Engineer: The target is a DUF4258 domain-containing protein from an Oligoflexia bacterium.

Target sequence: MTTFLKIRRDLRRGHFKLTIHARERMDDRSIFEGDIINVGLSCFDQFYSKKHESYNFTGYALDERVVTVACDYDNETLIITMFLEGD

Starting minibinder: MSEELKEILEEIIEEIDEIINKILKIAHNEWEEIRKIFEEALEKAKEDPELYSLIERLRRRVPRKVFMGIVRKFQEIYNVIDELEDLVEQ

Modelled complex:
Amino acid sequence: MTTFLKIRRDLRRGHFKLTIHARERMDDRSIFEGDIINVGLSCFDQFYSKKHESYNFTGYALDERVVTVACDYDNETLIITMFLEGD
Amino acid sequence: MSEELKEILEEIIEEIDEIINKILKIAHNEWEEIRKIFEEALEKAKEDPELYSLIERLRRRVPRKVFMGIVRKFQEIYNVIDELEDLVEQ
């Protein structure tokens, strides 16, 4: 099972931790855990960023905003940050 | 569970997940094409407020019903996949 698959499974199950930065970004953008779960369910694009050393997943929040979630993985999924389309 | 069966089940899970992600990518791409058509239609209707309003209402409803309906159907499949993944990892 690839690292991308492991992270998407964690996202759709709600099994993830958030950095302090990620929590602040969610608060600023009115993004909730349910929105992150929906990104995992609706993920239509994914890539690894060598520059940021992160696994990135793009999907939809529950209100249909396009959200990209940047994650690190070490036996568990850590959400580093996220951004909206147009950020 | 035997190691051979675990490997077969993991392969099935990965193949189903890949199919789902391909379908989601296709659906998103088709939505982007439809969105461009709506934007062109709105530009051509900009001097007809009644037509503009009707096109805008349709633009807001079509992608929500199509794309999110697909996501909800796949959630049912993922519920079964998640149960199978838990069994494989025991």

Analyst: All structures and effects here are computed predictions, with no experimental confirmation.

Engineer: With the starting design as the reference, what does the replacement Ile81Asp do in the binder's second helix?

Analyst: Predicted affinity falls sharply. Ile81 only grazes the target's Arg12, and the mutant has no reliable pose. So light a contact doesn't explain the loss, though isoleucine may support the binder's own fold in a way aspartate cannot.

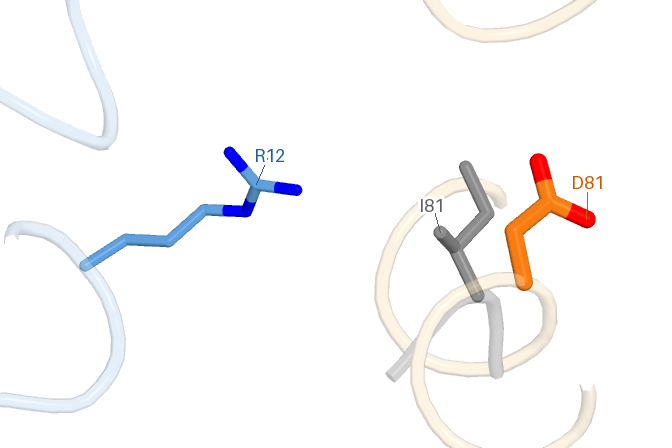
Ile81Asp near target Arg12, with the old side chain gray, the new one orange and target residues blue. Dashes in these pictures mark polar contacts in a single prediction; a bond that most other predictions lack is treated as absent in the text.

Engineer: And Arg64Ile, in the same helix?

Analyst: It is predicted to be harmless. The binder's Arg64 forms a salt bridge with the target's Glu64. Isoleucine gives that up but rests against both Glu64 and target Tyr60, so nonpolar contact may compensate.

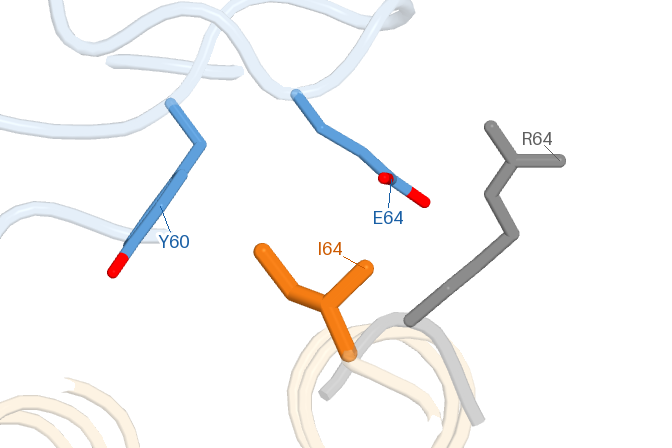
Arg64Ile with target Tyr60 and Glu64.

Engineer: What about Tyr78Asp?

Analyst: That is expected to hurt. The binder's Tyr78 lies against target Arg12. Aspartate keeps contact and adds a salt bridge, which suggests that the broad ring is worth more here than a complementary charge.

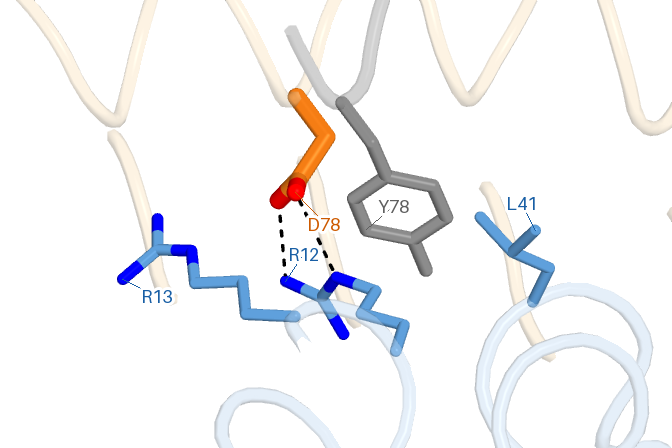
Tyr78Asp with target Arg12, Arg13 and Leu41.

Engineer: Suppose Asp17Gln in the first helix comes with Phe67Met in the second.

Analyst: Predicted affinity decreases. Asp17 touches target Leu5 and pairs with Arg8, whereas neutral glutamine holds no lasting contact. Phe67 rests on target Tyr60, but methionine merely brushes Leu62 and Glu64. The pose also shifts, and either replacement could be responsible.

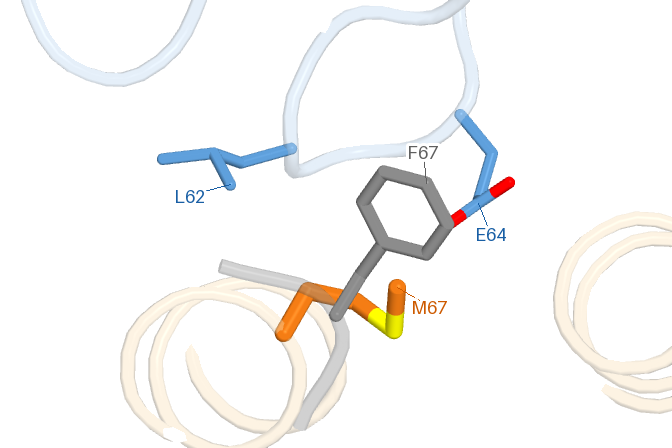
Phe67Met with target Leu62 and Glu64, the old binder overlaid on the new pose.

Engineer: How does Asn21Ala fare in the first helix?

Analyst: It is predicted to be harmful. Asn21 skims target Cys43, alanine skims Cys43 and Phe44, and the binder's Lys25 gains contact with target Asp45. These small differences leave the decline unexplained.

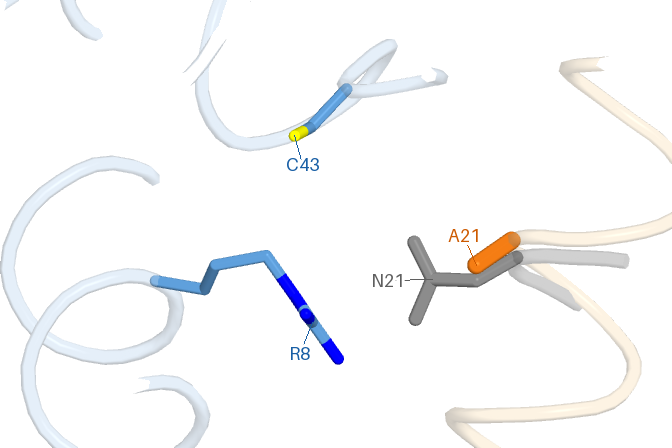
Asn21Ala with target Arg8 and Cys43.

Engineer: What if the binder's second helix takes Gln75His and Glu85Leu together?

Analyst: Predicted affinity is essentially unchanged. Histidine meets target Leu41, as glutamine does. Leucine keeps contact with target Met1, trading salt bridges to Arg9, Arg12 and Arg13 for packing against Leu5 and Arg9. That may be an even exchange, though the two replacements could mask each other.

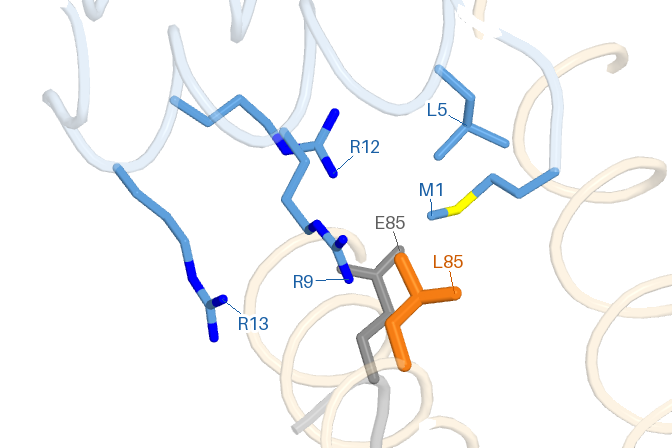
Glu85Leu with target Met1, Leu5, Arg9, Arg12 and Arg13.

Engineer: And Phe67Trp by itself?

Analyst: Predicted affinity falls. Tryptophan still meets target Tyr60, but the pose shifts and the binder's Val71 leaves target Ser42. The larger ring probably fits this space less well.

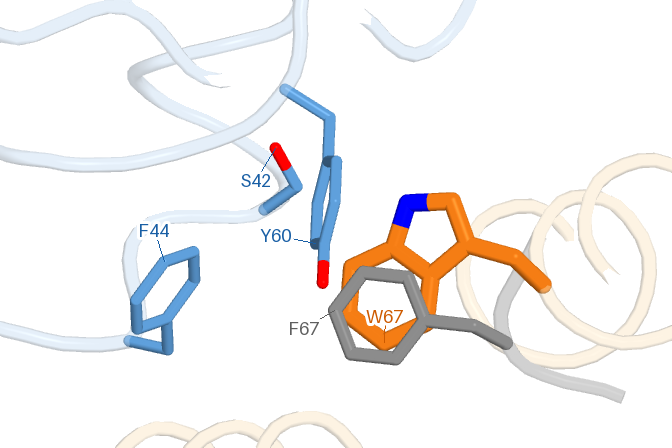
Phe67Trp with target Ser42, Phe44 and Tyr60.

Engineer: What comes of combining Tyr78Arg and Asp82Asn?

Analyst: The pair is expected to hurt badly, and the mutant cannot be placed with confidence. In the reference, Tyr78 leans on target Arg12, while Asp82 forms salt bridges with Arg12 and Arg13 and a backbone hydrogen bond with Arg13. Adding positive charge and removing negative charge beside these arginines is plausibly unfavorable, but the effects can't be separated.

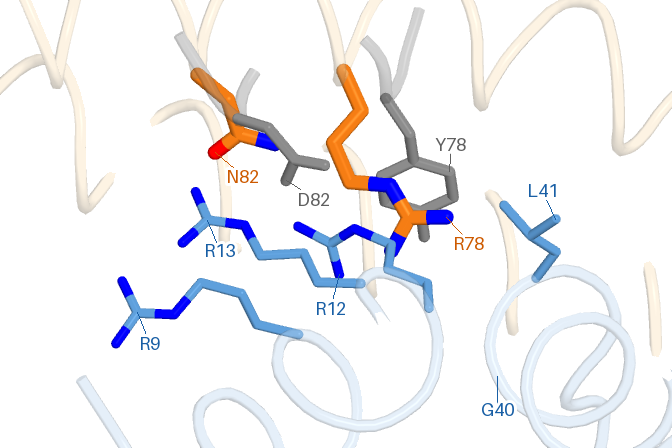
Tyr78Arg and Asp82Asn with target Arg9, Arg12 and Arg13, the mutant overlaid on the earlier pose.

Engineer: How about Ile81Tyr with Asp86Trp?

Analyst: Together they are predicted to be harmless. Tyrosine lightly touches target Met1, Arg9, Arg12 and Arg13, where isoleucine grazes only Arg12. Tryptophan loses Asp86's salt bridge to Arg13 and finds no steady partner. That bridge appears dispensable in this pairing, and position 81 may accept tyrosine because it remains bulky and uncharged.

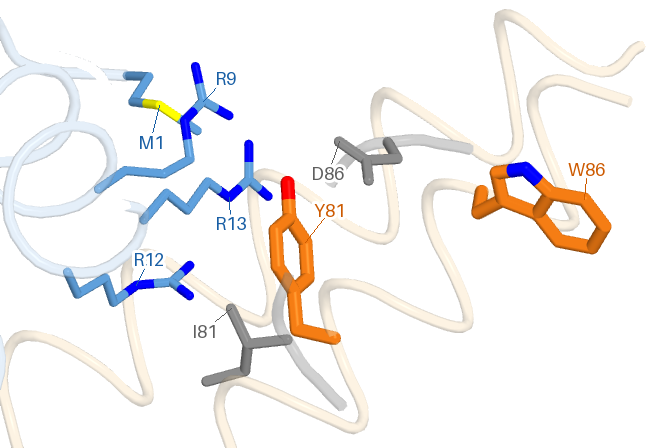
Ile81Tyr and Asp86Trp with target Met1, Arg9, Arg12 and Arg13.

Engineer: What does Glu85Trp do in the binder?

Analyst: Predicted affinity decreases. The glutamate's contacts with target Met1, Arg9, Arg12 and Arg13 vanish, tryptophan makes no lasting ones, and the binder adopts a different pose. Since leucine is tolerated in its paired mutant, the bulky, rigid ring is a likelier cause than lost charge alone.

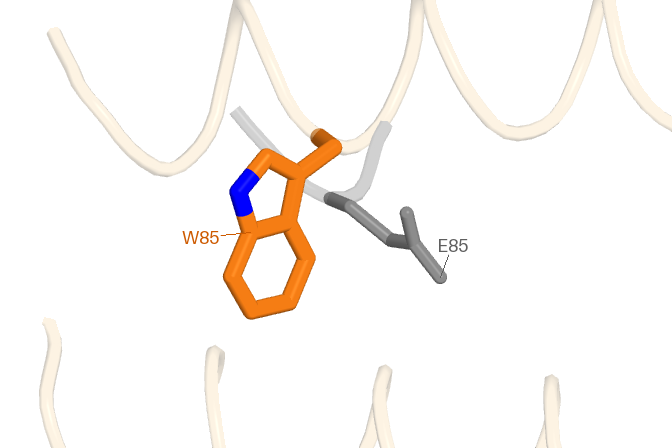
Glu85Trp, the old binder overlaid on the new pose, with no target residue close enough to draw.

Engineer: And Trp31Phe, in the first helix?

Analyst: Predicted affinity rises, and this mutant becomes the reference. Trp31 just reaches target Tyr60, while phenylalanine has no steady target contact. Elsewhere, the binder's Glu85 and Asp86 lose salt bridges to target Arg12 and Arg13, respectively. The contacts don't account for the gain.

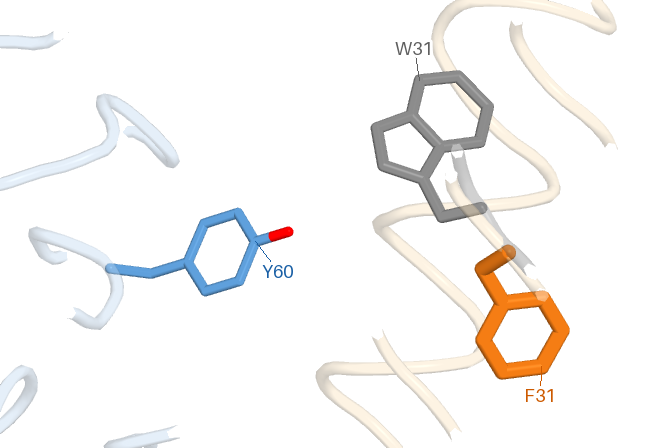
Trp31Phe with target Tyr60.

Engineer: On that background, what about Arg64Leu?

Analyst: Predicted affinity holds about level, so the reference stays. The binder's Arg64 now touches target Tyr60, hydrogen-bonds to the backbone of target Glu64 and pairs with target Glu85. Leucine simply nestles against Tyr60 and Glu64. As with isoleucine, nonpolar contact seems an adequate substitute.

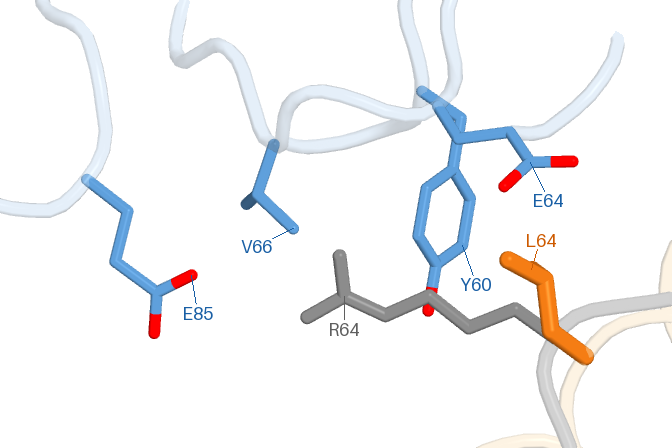
Arg64Leu with target Tyr60, Glu64, Val66 and Glu85.

Engineer: What happens with Pro63Phe and Phe67Ile in the second helix?

Analyst: Predicted affinity increases greatly, and both replacements enter the reference. Pro63 has no stable target contact, but phenylalanine settles against target Tyr60 and Glu64. Ile67 keeps Phe67's contact with Tyr60 and loses the one with Phe44. The binder's Arg59 also gains a salt bridge to target Glu64. A smaller residue at 67 may make room for the new ring, and removing proline may steady the helix, but neither replacement is tested alone.

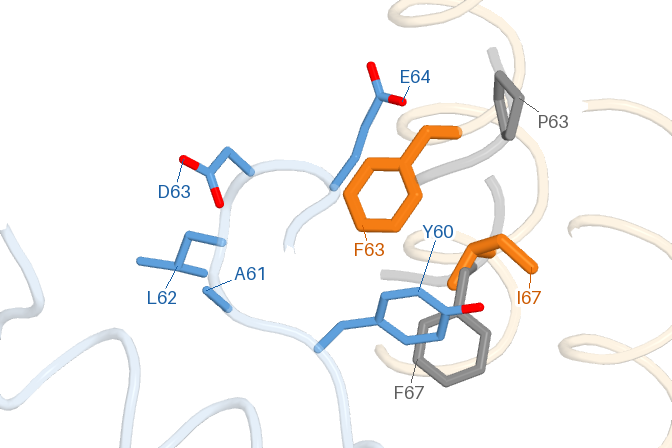
Pro63Phe and Phe67Ile with target Tyr60, Leu62 and Glu64, the old binder overlaid on the new pose.

Engineer: What about Arg59Lys, also in that helix?

Analyst: It is expected to hurt. Lysine keeps the charge but not the salt bridge to target Glu64, and the binder's Phe63 loses its hold on Tyr60 and Glu64. Arginine's longer reach and forked tip may be what secures this region.

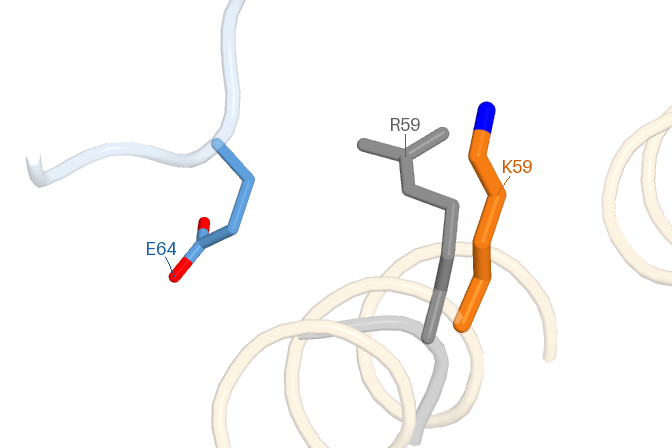
Arg59Lys with target Glu64.

Engineer: And His28Phe in the first helix, together with Arg59Asp?

Analyst: Predicted affinity falls steeply. Phenylalanine retains His28's packing against target Phe44 and Tyr60 but cannot hydrogen-bond to Tyr60. Aspartate puts a negative charge beside target Glu64, turning attraction into likely repulsion. Both could contribute, in unknown shares.

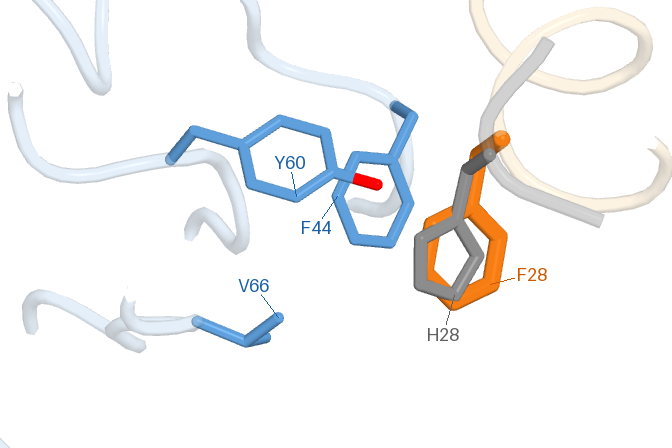
His28Phe with target Phe44, Tyr60 and Val66.

Engineer: How does the binder respond to Glu85Met?

Analyst: That is predicted to be helpful, and it is carried forward. In the reference, the glutamate touches target Met1 and pairs with Arg9. Methionine gives up the salt bridge but lies against Met1, Leu5 and Arg9, and the binder's Glu89 gains contact with Met1. A flexible nonpolar chain seems to suit this patch. Leucine reaches the same residues without a net gain, though in a different background and alongside another replacement.

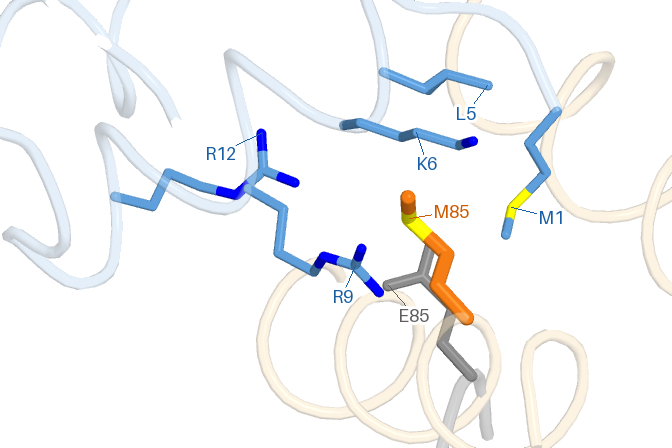
Glu85Met with target Met1, Leu5, Lys6, Arg9 and Arg12.

Engineer: Which design is best overall?

Analyst: The one carrying Trp31Phe, Pro63Phe, Phe67Ile and Glu85Met. Its predicted affinity is far above that of the starting design, and its interface is modelled with confidence.

Final sequence: MSEELKEILEEIIEEIDEIINKILKIAHNEFEEIRKIFEEALEKAKEDPELYSLIERLRRRVFRKVIMGIVRKFQEIYNVIDELMDLVEQ

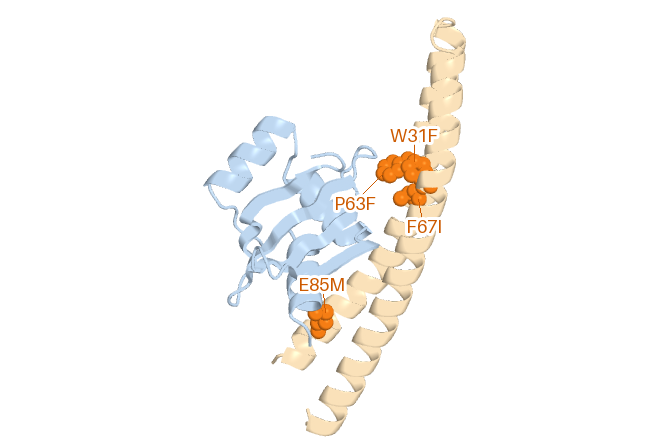
The final complex, with the target pale blue, the binder pale orange and side chains that differ from the start as orange spheres.

Engineer: What does this target want from a binder?

Analyst: The predictions favor nonpolar cover for the target's Leu41, Phe44 and Tyr60, with well-placed polar partners around it. On the binder, that means phenylalanine at 63 paired with isoleucine at 67, His28 hydrogen-bonding to Tyr60, and arginine at 59 reaching target Glu64. The binder's Leu24, Lys25 and Val71 also line this surface, though none is varied. Position 64 accepts arginine or branched nonpolar residues, and phenylalanine is preferred to tryptophan at 31 for unclear reasons.

Along the target's arginine-rich helix, the favored design keeps acids at binder positions 17, 82, 86 and 89, though their individual worth is unproven. It also has a tyrosine ring at 78 against Arg12 and flexible methionine at 85 against Met1, Leu5 and Arg9.

The predictions argue against tryptophan at binder positions 67 or 85, aspartate at 78 or 81, alanine at 21 and lysine at 59. They also disfavor the combinations that bring like charges near the target's Arg12 or Glu64.